Mutating a minibinder against a TfoX N-terminal domain-containing protein

The target is a TfoX N-terminal domain-containing protein from Actinomycetes.

Target sequence: MDAAAFEDASRTLLKEHPGDERGRMLQSPGLKTSGAFYAFATGNDLVVKLPAARVVELIEAGTGRPCAPRAGRPMRQWVRLTPADAELRLAYPAEAREFVTGLAAW

Starting binder: NEEEEEEFDVEDASEKELKIAVIAAMRLLVKKEGDKKLVKKLAKEAAEIIKKGNKDELAHAYYSIVKRANPTYKEVKKEAKKVLKEQ

Modelled complex:
Amino acid sequence: MDAAAFEDASRTLLKEHPGDERGRMLQSPGLKTSGAFYAFATGNDLVVKLPAARVVELIEAGTGRPCAPRAGRPMRQWVRLTPADAELRLAYPAEAREFVTGLAAW
Amino acid sequence: NEEEEEEFDVEDASEKELKIAVIAAMRLLVKKEGDKKLVKKLAKEAAEIIKKGNKDELAHAYYSIVKRANPTYKEVKKEAKKVLKEQ
């Protein structure tokens, strides 16, 4: 997912959720809700924060890949995705936002 | 149990451990990356995350830096020990 595609998805999500913010992590654009990141564009990947069981589900289905650095364990609540269409480019960050919002409510 | 702690787990690490890890990773990137302007930008951003970042931001900074520098765990661990001694 290139930078232009992420920016398009970001514009839509920020219109839907005016209290959300753009963020940046080491040159990677991202989205925040209530100060918490839920999505990044890194390389050609969309990286989103999801429940661990959901991350496993996506990886086992072949849809996602682990956020696994050579020097560390794979992250359990972050997954790398390469959504091919605009609907998925919105749906995954939206799902991640709902997860992160739910963490704050608790 | 030594078997459960063989590799660095950014999601279970303390804030202090994450800060040390990010510093170590950034030092390795400085050594390996030839683009001086990029390194300077990344170092400035990393310093702000080390100072102000929450644990998720620190963990993601670590991931982003090591993805670029591509060090072995042994390299990171050795550098992290140096960072810890300097504190």

All structures and outcomes here come from computational prediction, and none has been measured in an assay.

We begin with E to R at position 57, in the binder's fourth helix, where the glutamate rests against target M25 and F37. Predicted binding under this mutation is impaired. Arginine reaches the same residues, but binder I49 loses target M25, and binder E45 and S64 lose contacts with target L26. The long cation may unsettle the neighbouring packing, so the starting design remains the baseline.

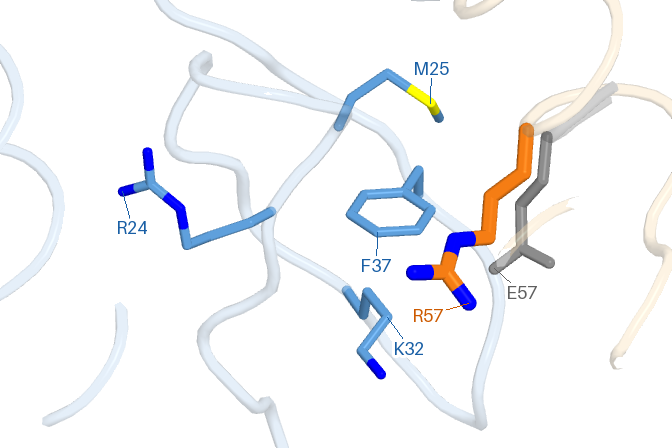
E to R at position 57 near target M25 and F37, with the old side chain gray, the new one orange and target residues blue. Only one of the repeated predictions is pictured each time, with dashes for its possible hydrogen bonds; the discussion ignores those that don't recur across predictions.

The next variant combines E to W at position 4, in the first helix, with D to E at position 9, in the following loop. E4 only grazes target R73, while D9 lies against it and forms a salt bridge with target R76. The pair weakens predicted binding. W4 finds no stable partner, and although E9 adds a salt bridge to R73, binder V10 comes off target M75. Either mutation could be responsible.

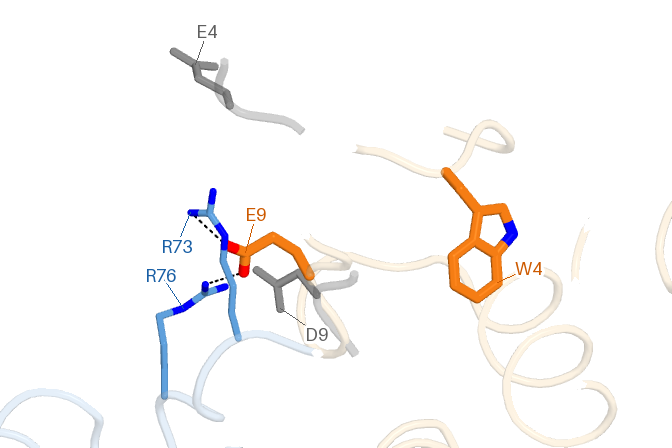
E to W at position 4 and D to E at position 9, with target R73 and R76.

Now take E to L at position 57 with K to L at position 67, both in the fourth helix. E57 touches target M25 and F37, and K67 sits near the like charge of target R80. Predicted affinity turns out lower. L57 keeps the same partners and L67 settles on target P69. Removing a repulsion and adding hydrophobic contact would seem helpful, so the contacts do not explain the loss.

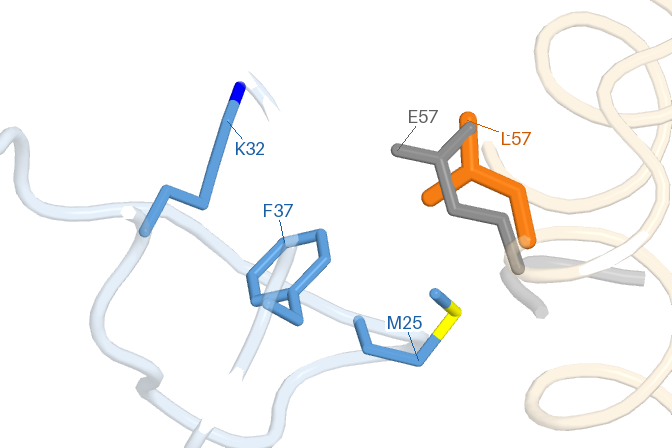
E to L at position 57, with target M25, K32 and F37.

L to I at position 42, in the third helix, comes with Y to M at position 63, in the fourth. The leucine contacts target L26, and the tyrosine covers target C67, P69 and M75. With both in place, modelled binding is about the same as for the baseline, and neither is kept. I42 hardly reaches L26, and M63 trades M75 for A68. Binder H60 picks up M75, which may help offset the losses.

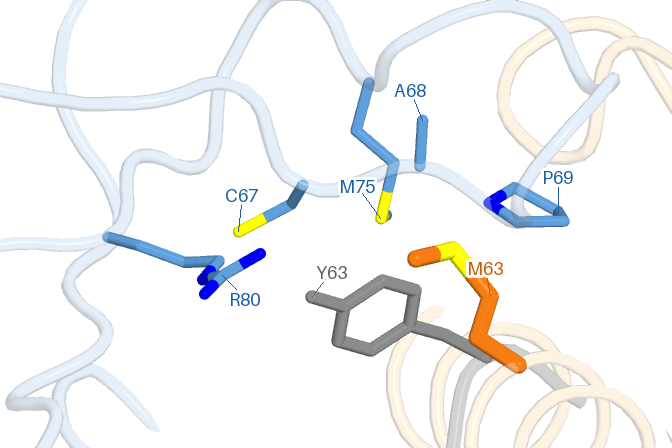
Y to M at position 63, with target C67, A68, P69 and M75.

Y to F at position 73 alters a fifth-helix residue that just brushes target A71. The prediction comes down to binding unaffected. Phenylalanine brushes A71 too, suggesting that the hydroxyl contributes little. The baseline keeps its tyrosine.

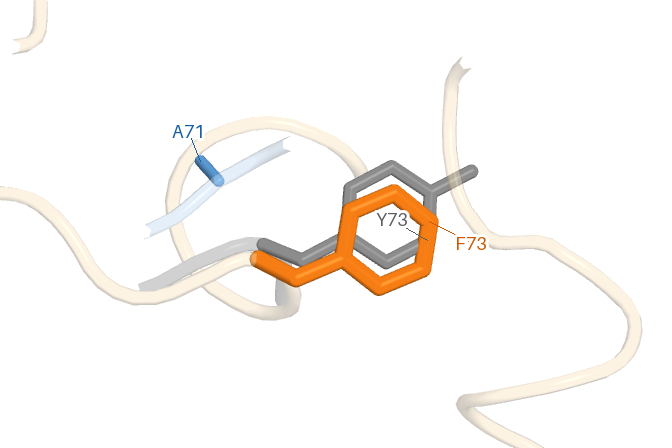
Y to F at position 73, beside target A71.

D to E at position 9 now appears alone, replacing the aspartate that meets target R73 and R76. Binding to the target is predicted to be impaired. Again E9 forms salt bridges with both arginines, and again binder V10 loses target M75. The extra methylene is thus enough to do harm without W4, probably by shifting the loop.

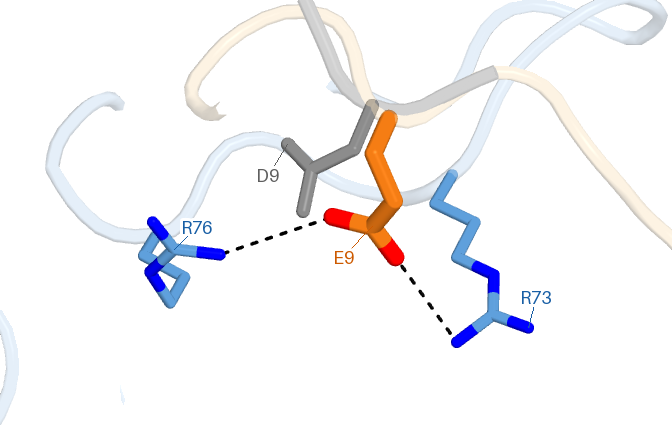
D to E at position 9, with target R73 and R76.

Next, I to W at position 49 is paired with E to N at position 57. I49, in the third helix, lies on target M25 and L26, and E57 on M25 and F37. Together they improve predicted binding, and this variant becomes the baseline. W49 spans M25 and F37, while N57 retains the glutamate's partners. A broad ring beside a small neutral amide plausibly suits this hydrophobic patch, though we cannot divide the credit.

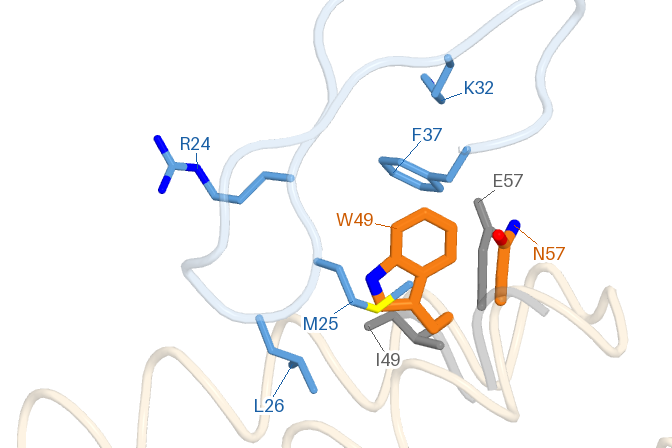
I to W at position 49 and E to N at position 57, with target M25, L26 and F37.

On that background come A to T at position 46 and Y to H at position 63. A46, in the third helix, skims target L26, and Y63 lies across target C67, P69 and M75. Computed affinity turns out much lower. T46 still only skims L26, while H63 touches A68 and P69 but gives up C67 and M75. Hydrogen bonds appear to target W78, and others to target Q27 and R70 disappear. Histidine may be too polar for a site where methionine was tolerated, but the threonine could also be at fault.

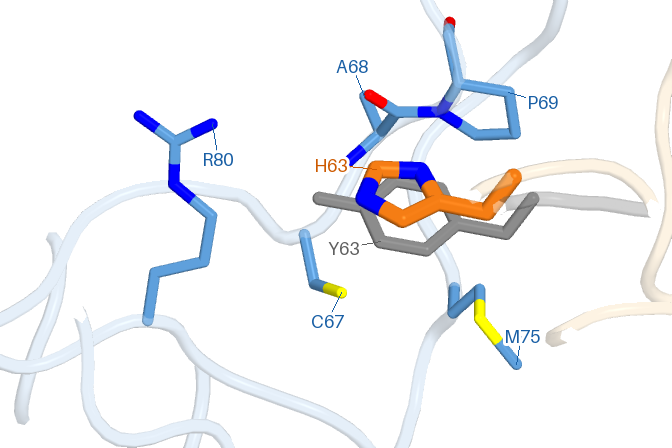
Y to H at position 63, with target C67, A68, P69 and M75.

A to E at position 59 replaces a fourth-helix alanine at the fringe of target M75. With it in place, predicted binding is weaker than for the baseline. E59 only grazes target K49, M75 and W78, forming no salt bridge. Binder N57 gains hydrogen bonds to the target backbone, but these may not repay the cost of an unpaired charge near hydrophobic groups.

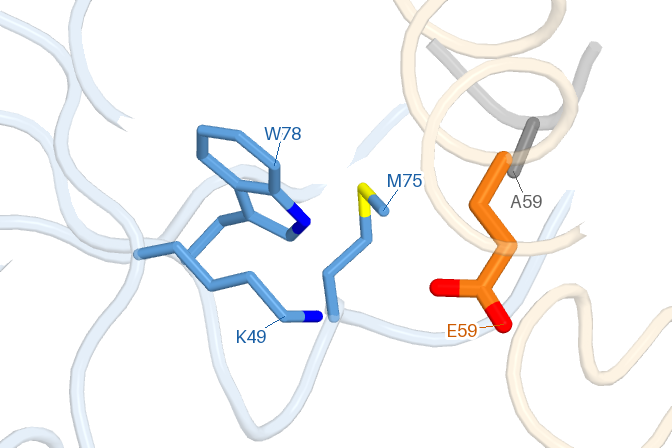
A to E at position 59, with target K49, M75 and W78.

F to Q at position 8 changes a loop residue whose backbone hydrogen bonds to the backbone of target R73. The upshot is far poorer predicted binding. The variant cannot be placed reliably on the target, so there are no new contacts to read. Glutamine could make the same backbone bond, which suggests that the ring matters indirectly, perhaps by holding the loop in shape.

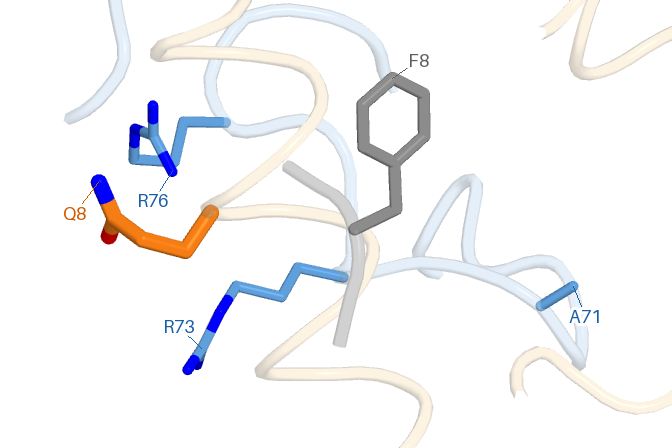
F to Q at position 8, laid onto the earlier design's pose, with target A71, R73 and R76.

S to K at position 64, in the fourth helix, replaces a serine touching target L26. Predicted binding under this mutation is improved, and it joins the baseline. The lysine extends along target M25, L26, S28 and F40, and binder T72 gains contact with target R70. The long aliphatic stem probably fills space that serine left empty.

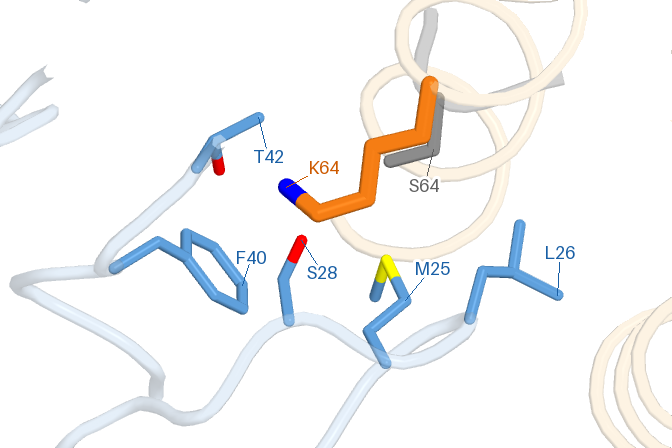
S to K at position 64, with target M25, L26, S28, F40 and T42.

D to N at position 56 changes the fourth-helix aspartate that forms a salt bridge with target K49. The mutation improves modelled binding and is carried forward. N56 hydrogen bonds to K49 and to the backbone of target F37. Binder N57 now bonds to the backbone of target G35 and F37, and binder W49 reaches target L26, although binder E11 and E45 give up some contacts. An amide can donate hydrogen bonds as well as accept them, which likely suits this exposed backbone better than a carboxylate does.

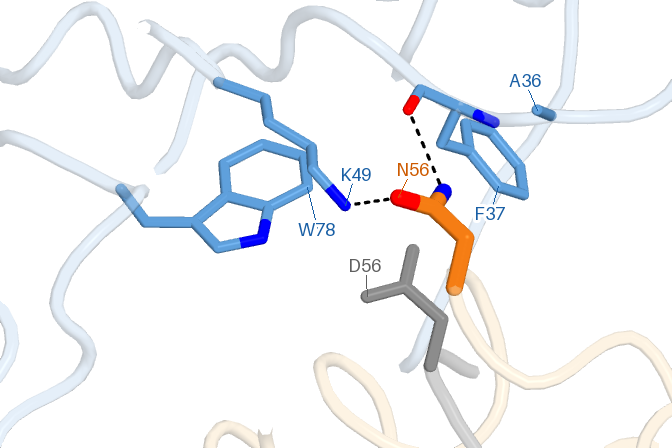
D to N at position 56, with target A36, F37, K49 and W78.

Then E to Y at position 45 is combined with N to D at position 56. E45, in the third helix, hydrogen bonds to the backbone of target L26, and N56 to target F37 and K49. Predicted affinity turns out much lower, and no dependable binding pose emerges. Going back to aspartate presumably forfeits the preceding gain. Earlier designs docked with D56, however, so the bulky tyrosine, alone or in combination, is also suspect.

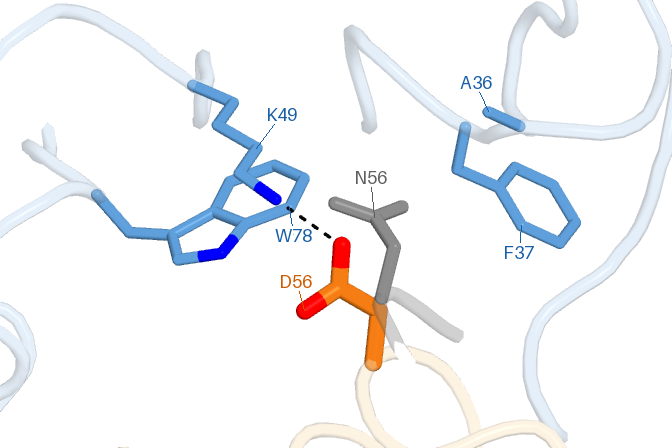
N to D at position 56, with target A36, F37, K49 and W78.

E to Y at position 7 replaces a loop glutamate lying against target R73. With tyrosine there, computed binding is weaker than for the baseline. Y7 leaves R73 and only brushes target A71, and binder K67 loses target P69, though binder D12 regains a salt bridge to target R76. An acid probably suits the arginine's surroundings better than a large neutral ring.

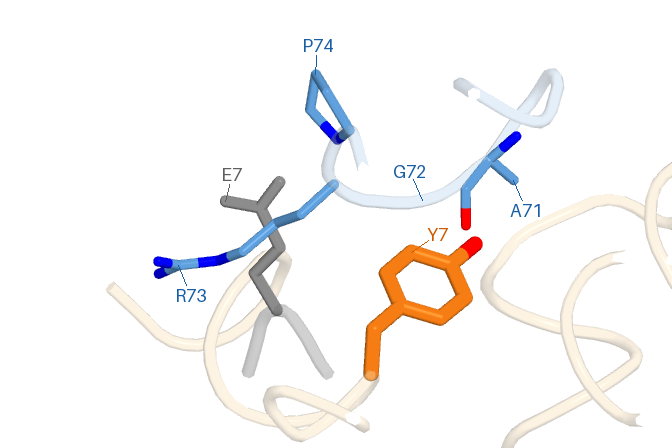
E to Y at position 7, with target A71 and R73.

E to Q at position 11 comes with N to F at position 54, both in loops. E11 rests on target M75 and R76 and hydrogen bonds to the backbone of R76 and Q77, while N54 is at the edge of target G35 and A36. The net result is far poorer predicted binding. F54 makes fuller contact with G35 and A36, and Q11 keeps its packing but bonds to the backbone of P74 and R76. Binder E7, F8 and D9 all lose target R73. That detachment may explain the drop, though neither mutation is isolated.

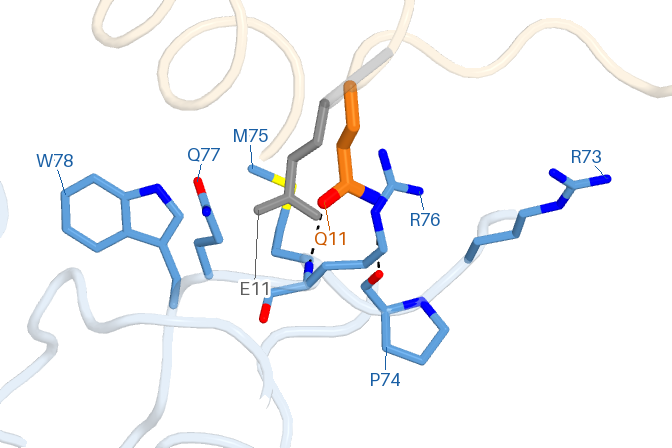
E to Q at position 11, with target P74, M75, R76 and Q77.

E to D at position 7 shortens the acid lying against target R73. Predicted binding is preserved. D7 still meets R73, although binder V66 loses target A71. Set beside the tyrosine result, this suggests that charge matters more here than exact length. The baseline retains E7.

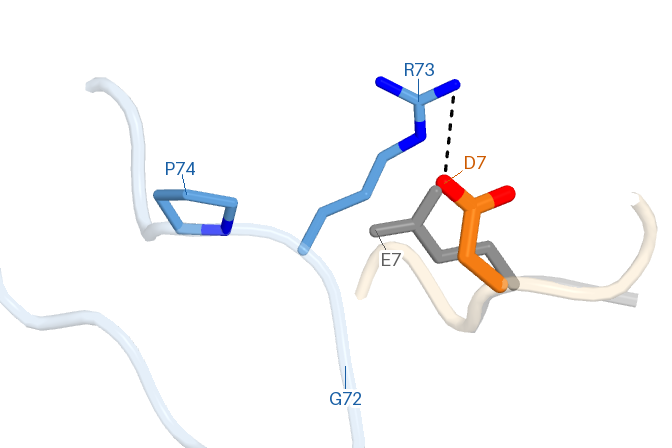
E to D at position 7, with target G72, R73 and P74.

The best design therefore carries I to W at position 49, D to N at position 56, E to N at position 57 and S to K at position 64. It is predicted to bind far better than the start, with a confidently modelled interface.

Final binder: NEEEEEEFDVEDASEKELKIAVIAAMRLLVKKEGDKKLVKKLAKEAAEWIKKGNKNNLAHAYYKIVKRANPTYKEVKKEAKKVLKEQ

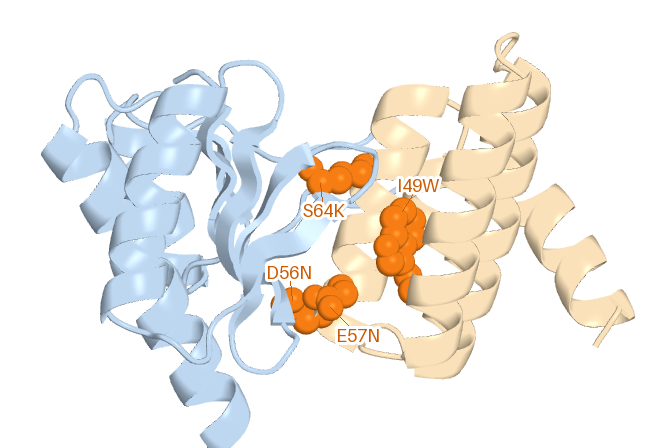
The final complex, with the target pale blue, the binder pale orange and side chains that differ from the start as orange spheres.

What the predictions favor, first, is good coverage of the hydrophobic surface around target M25, L26 and F40. The binder supplies a large aromatic at 49 and a long side chain at 64, whose lysine also hydrogen bonds to target T42 in the final model, with L42, H60, A61 and I65 alongside. Next door, they favor small neutral amides at binder 56 and 57, able to bond to the backbone of target G35 and F37. Target C67, P69 and M75 appear to suit a sizeable, largely nonpolar residue at binder 63. Along target R73 to Q77, the preferred binder loop has an acid at 7, phenylalanine at 8, aspartate at 9 and glutamate at 11.

The predictions argue against arginine at binder 57, glutamate at 9 or 59, tyrosine at 7 and glutamine at 8. L57, L67, T46, H63, Y45, Q11 and F54 deserve caution, though each was seen only in a pair. On this target, an added salt bridge or hydrophobic contact is no guarantee of better predicted binding, especially when neighbouring residues lose their hold.